# Shaping a minibinder against a nucleoside phosphorylase

The target is pyrimidine/purine nucleoside phosphorylase from Nitrosomonadales.

Target sequence: MSQFDNVSVVKKANVFFDGKCVSHSVLFPDGTRKTVGVIMPGSQLTFNIDAPELMEITSGTCQVKIAGDTAAKTYTAGMQFNVAANSSFEIHAQDAVNYVCSFG

Starting binder: RPPLSREDLRELISPLLRYRERGDNAPADLWQAFAGVARRRGKSLREVAREVAAELSPEDRRVMREALREARRLGAVSP

All structures here are computer models, and the effects on binding are predicted by scoring them, not measured.

## Helix 2 and the C-terminal loop

The first candidate applies N25D+A28D+D29E+R72Y to the starting binder, our initial reference. Binder N25 grazes target K12 and V15, A28 and D29 rest on target F16, D29 hydrogen-bonds to the target backbone at F17 and D18, and R72 forms a salt bridge with target D50. The calculation disfavors this candidate. It has no reliable pose, so the cause is uncertain, though tyrosine cannot replace arginine's charge.

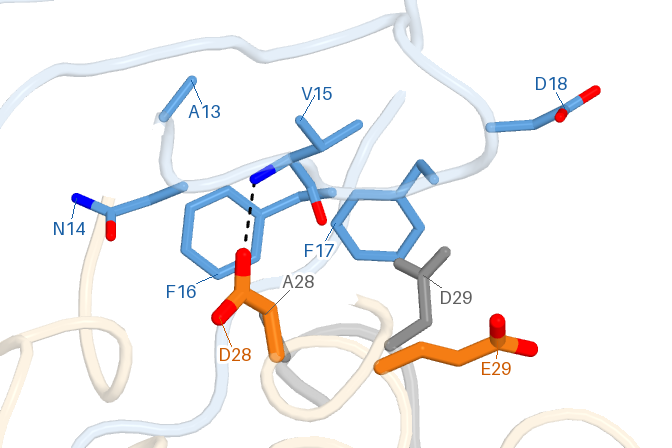
Binder mutations D29E+A28D near target F16, F17 and D18, with old side chains gray, new ones orange and target residues blue. Only one of the repeated predictions is pictured each time, with dashes for its possible hydrogen bonds; only those that persist from model to model count as bonds in the text.

D24K+A76N+V77T changes a salt-bridge partner of target K12, an alanine against target N14, and a valine just reaching target N48 and D50. The set is predicted to be tolerated, with no real gain, and the reference stays. N76 and T77 keep similar contacts, while K24 hardly meets target K12, suggesting that the bridge from position 24 is dispensable.

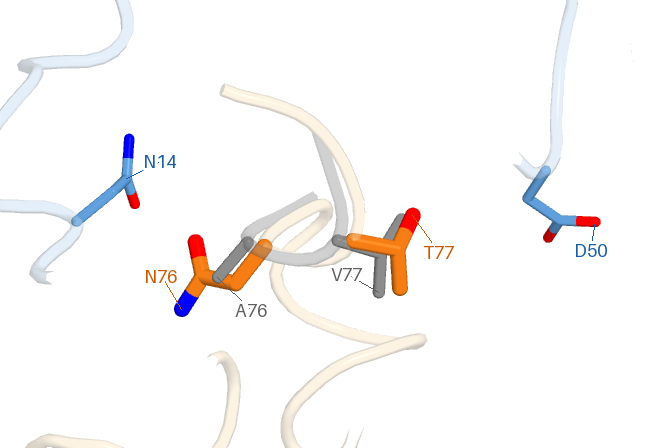
Binder mutations A76N+V77T beside target N14 and D50.

D24Q+P27R+A28S+V77N alters the same aspartate and valine, the alanine on target F16, and a proline without lasting target contact. It is far superior by the score and becomes the reference. Binder N77 now hydrogen-bonds to target D50 and N25 to target K12, while S28 stays on target F16. Q24 only brushes the target, and R27 makes no steady contact. An amide plausibly suits the D50 carboxylate better than valine does, but no mutation is tested alone.

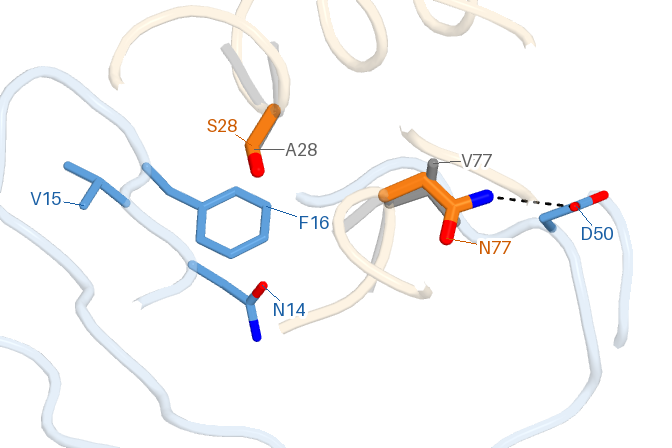
Binder mutations V77N+A28S with target D50 and F16.

## Around target N48, F16 and K12

In R22K+A35R+G36V+N77R, the original R22 pairs with target D18, A35 and G36 lie at target N48, the glycine only loosely, and N77 bonds to target D50. The combination is predicted to be severely damaging. No dependable pose emerges; larger residues at 35 and 36 may keep helix 2 from approaching the target strand.

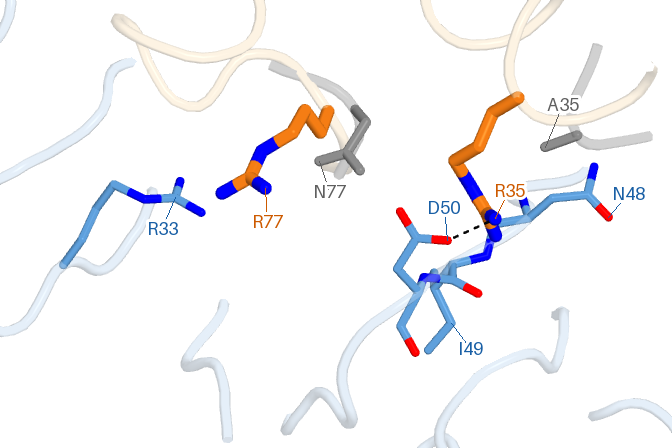
Binder mutations A35R+N77R near target N48 and D50.

S28Q+D29A+Q32R+G75H replaces the residues covering target F16 and a glycine grazing target R33. Binder Q32 also lies against target F47 and N48, hydrogen-bonding to the latter's backbone and side chain. This candidate is strongly disfavored by the calculation. Its placement is uncertain, but losing the polar groups that read the target backbone is a reasonable suspect.

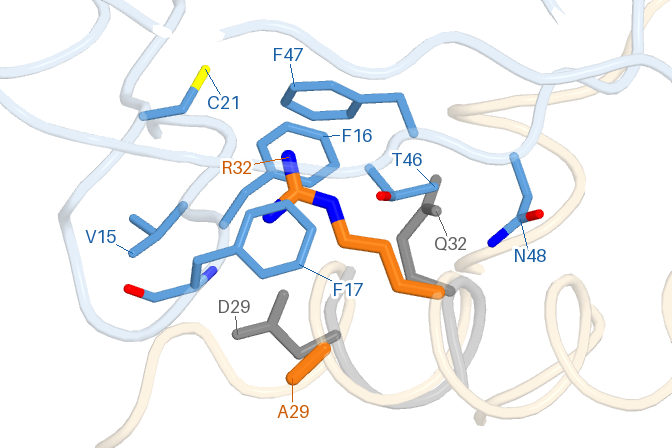
Binder mutations Q32R+D29A, laid onto the earlier design's pose, near target F16, F17 and N48.

With Q24I+S28F+R72K, the contacts at stake are a light touch on target K12, packing on target F16 and the bridge to target D50. The result is far inferior by the score. Binder F28 adds contact with target N14 and K72 keeps the bridge, yet hydrogen bonds from N25 to target K12 and from P79 to target T35 disappear. The bulky ring may shift how the binder sits.

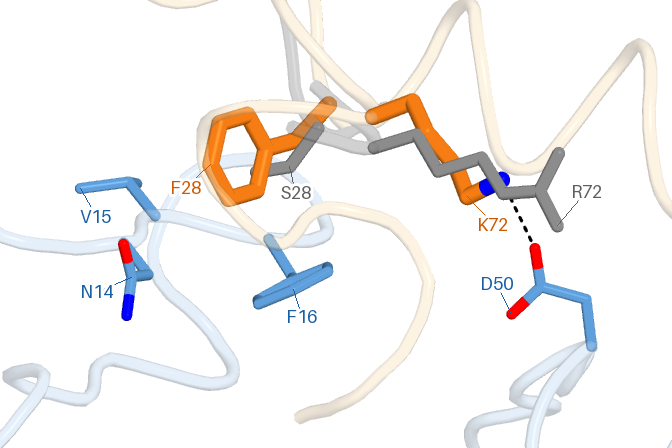
Binder mutations S28F+R72K with target N14, F16 and D50.

P15Y+N25D+A49V changes the asparagine bonded to target K12 and two residues with no steady target contact. The calculation favors it, and all three mutations enter the reference. Binder D25 turns the hydrogen bond into a salt bridge, a natural match for lysine. That is the likeliest explanation, although Y15 and V49, still off the interface, could act through the binder's fold.

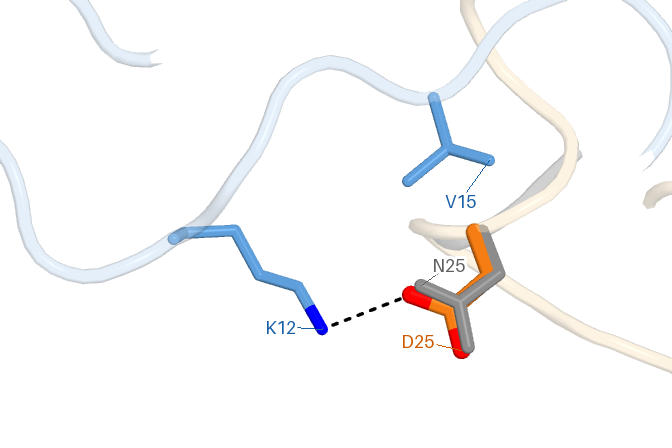
Binder mutation N25D beside target K12 and V15.

## Around target D50, F103 and F16

Q24S+S28A+N77H+S78A involves residues that meet target K12, F16, D50 and F103, respectively. It is inferior by the score. Binder H77 leaves target D50 for F103, and although R27 gains bonds to the target backbone, D25 loses its salt bridge and D29 its bond to target D18. The new contacts apparently do not repay those losses.

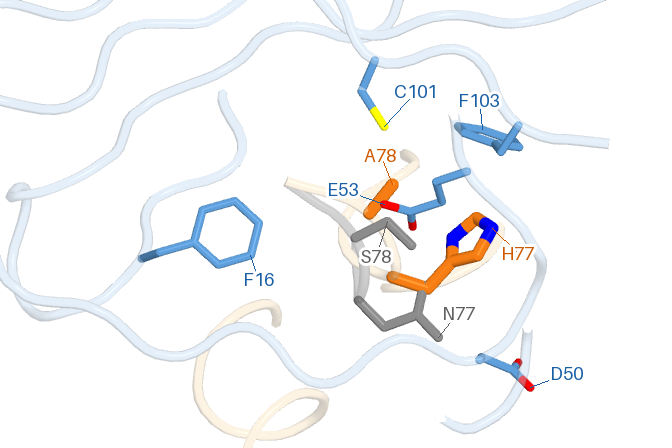
Binder mutations S78A+N77H near target D50, E53 and F103.

D29W+Q32F+G36A+R72N exchanges the backbone-binding pair on target F16, the glycine near target N48 and the arginine paired with target D50. Heavy damage to binding is predicted. The model cannot place this binder reliably. Aromatic rings might seem good company for phenylalanine, but they cannot reproduce the hydrogen bonding of D29 and Q32.

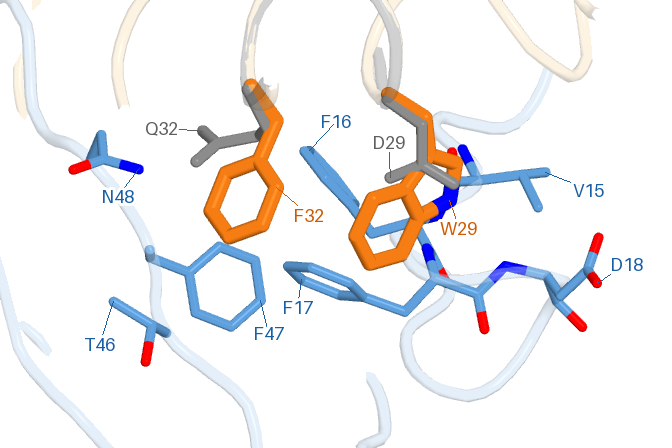
Binder mutations Q32F+D29W, laid onto the earlier design's pose, around target F16, F47 and N48.

In E21D+W31F+E66Q+S78R, neither glutamate has a steady target partner, while W31 lies on target N48 and D50, and S78 on target F103. The candidate is disfavored by the calculation. Binder R78 gains a salt bridge to target E53 and bonds to the target backbone at A51 and P52. However, F31 no longer reaches target N48, and Q32 loses its bond to that side chain, which may outweigh the gains.

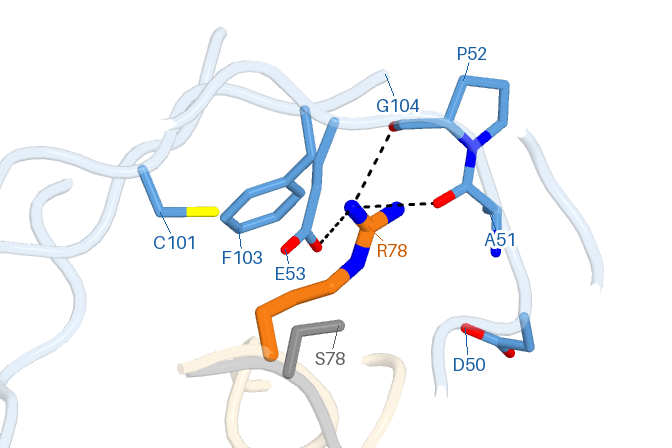
Binder mutation S78R among target A51, P52, E53 and F103.

Q24E+W31F+S78R combines two of those mutations with a change to the glutamine against target K12. It too is predicted to be damaging. Binder E24 keeps that packing, and the gains at R78 and losses at target N48 recur. The repetition points toward W31F, S78R or both, without separating them.

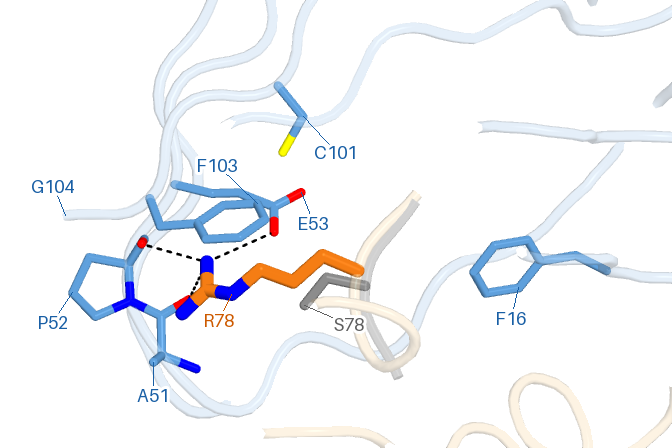
Binder mutation S78R with target A51, E53 and F103.

## The target's D18 loop and neighboring strands

R22F+D29F+N77E replaces the partners of target D18, the target's F17–D18 backbone and target D50. By the score, it is far inferior. No trustworthy pose is available, but the phenylalanines remove polar groups, and glutamate could be repelled by target D50.

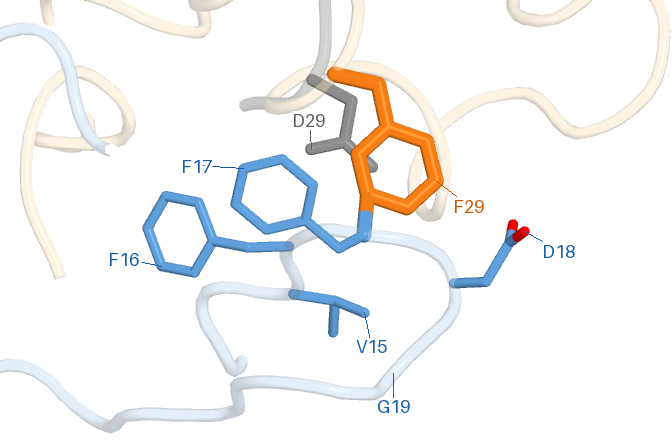
Binder mutation D29F near target F16, F17 and D18.

Q32R+L74F+N77D changes the glutamine bonded to target N48, a leucine skimming target S25 and R33, and the asparagine bonded to target D50. The calculation strongly disfavors it. The pose is again unresolved. Arginine may fit poorly at 32, and a charged aspartate cannot donate the hydrogen bond that N77 offers.

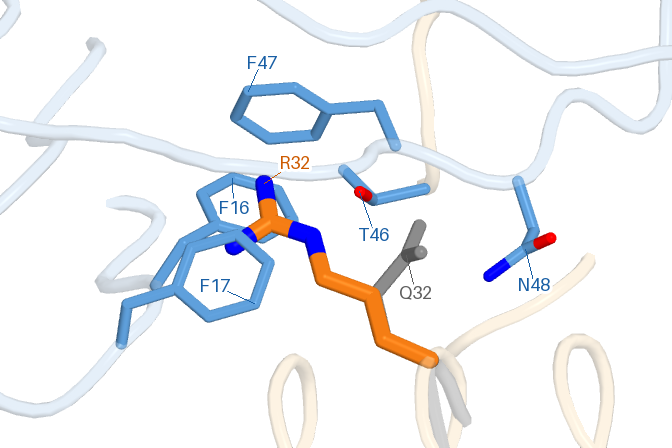
Binder mutation Q32R, laid onto the earlier design's pose, beside target F16, F47 and N48.

D25N+G36A+L74G+S78R alters the bridge to target K12, light contacts with target N48, S25 and R33, and packing on target F103. The predicted damage is large. Binder N25 loses the bridge, G74 gains a backbone bond to target R33, and R78 merely rests on target F103. The lost charge pair probably contributes, consistent with the earlier gain that accompanies N25D.

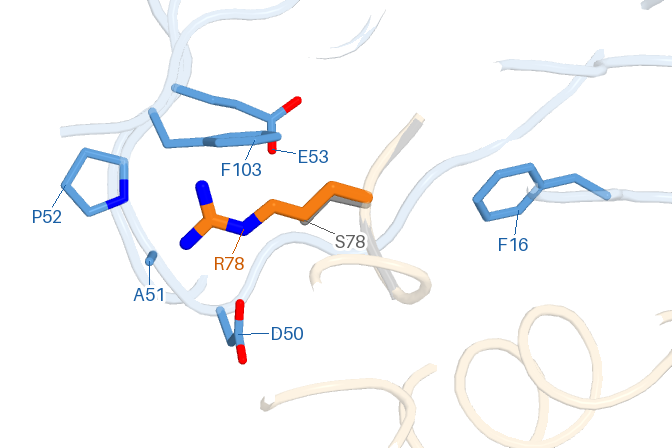
Binder mutation S78R near target E53 and F103.

R22Q+D25K+D29E addresses the bridges to target D18 and K12, along with the bonds to the target's F17–D18 backbone. This set is heavily disfavored by the calculation. All those interactions vanish, and E29 simply leans on target F17, though Q24 picks up a bond to target K12. Lysine at 25 likely repels K12, and glutamate may be too long to take over from D29.

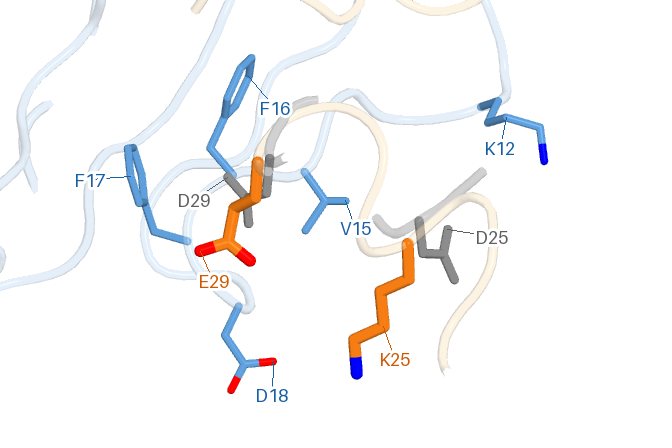
Binder mutations D29E+D25K with target K12, F17 and D18.

Q24M+D29N+Q32M replaces the glutamine on target K12 and the pair that covers target F16 while bonding to the backbone. It proves far inferior by the score. Without a reliable pose, only chemistry offers a reason: sizes change little, but D29N removes a charge and Q32M a hydrogen-bonding amide.

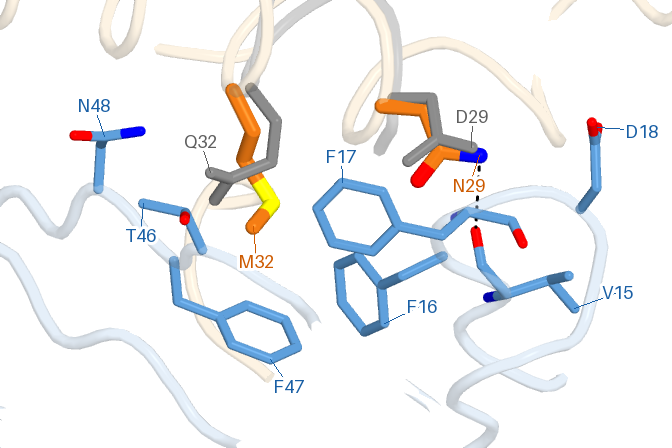
Binder mutations Q32M+D29N around target F16, D18 and N48.

In R72F+L74M+S78H, the original residues pair with target D50, skim target S25 and R33, and rest on target F103. These mutations are predicted to be very damaging. Binder F72 and N77 now only lie against target D50, and hydrogen bonds from R39 to target S88 and from P79 to target T35 are lost. Covering a carboxylate while removing its polar partners is probably costly.

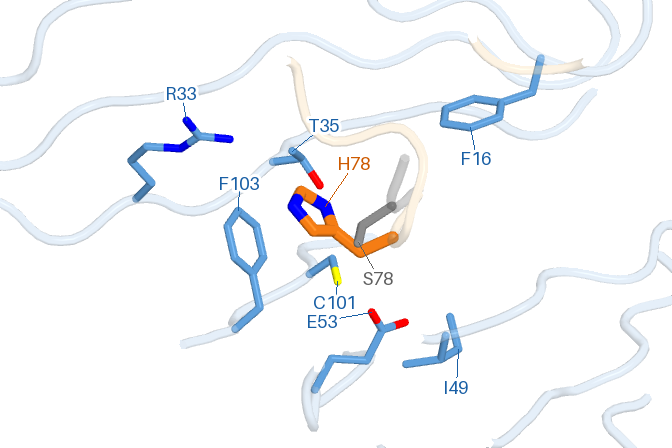
Binder mutation S78H near target T35, E53 and F103.

## The whole interface

The best design is the seventh candidate, far superior to the start by the score and with a confidently modelled interface. It carries P15Y+D24Q+N25D+P27R+A28S+A49V+V77N.

Final binder: RPPLSREDLRELISYLLRYRERGQDARSDLWQAFAGVARRRGKSLREVVREVAAELSPEDRRVMREALREARRLGANSP

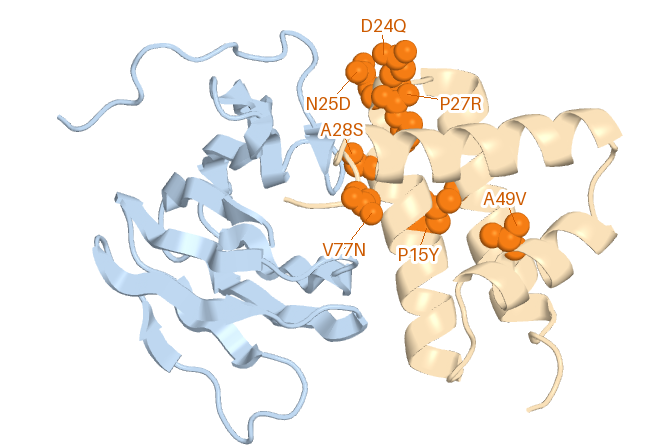
The final complex, with the target pale blue, the binder pale orange and side chains that differ from the start as orange spheres.

The predictions favor a binder that surrounds target F16 with precisely placed polar groups: aspartate at 29 for the target's F17–D18 backbone and glutamine at 32 for target N48. Around these, they favor complementary partners for the target's charges, with binder R22 at D18, D25 at K12, and both R72 and a neutral hydrogen-bond donor, N77, at D50. The best model keeps small residues at binder positions 28, 35, 36 and 78, and tryptophan at 31. Binder R39 bonds to target N48 and S88, and the terminal P79 nestles against target F47, F89 and Y99, though neither is ever varied.

Because mutations come in groups, these preferences are inferences. Still, every candidate that replaces binder R22, D29, Q32 or R72 is disfavored. The predictions also argue against bulk at the small positions, an acid at 77, and new peripheral contacts bought at the expense of existing hydrogen bonds.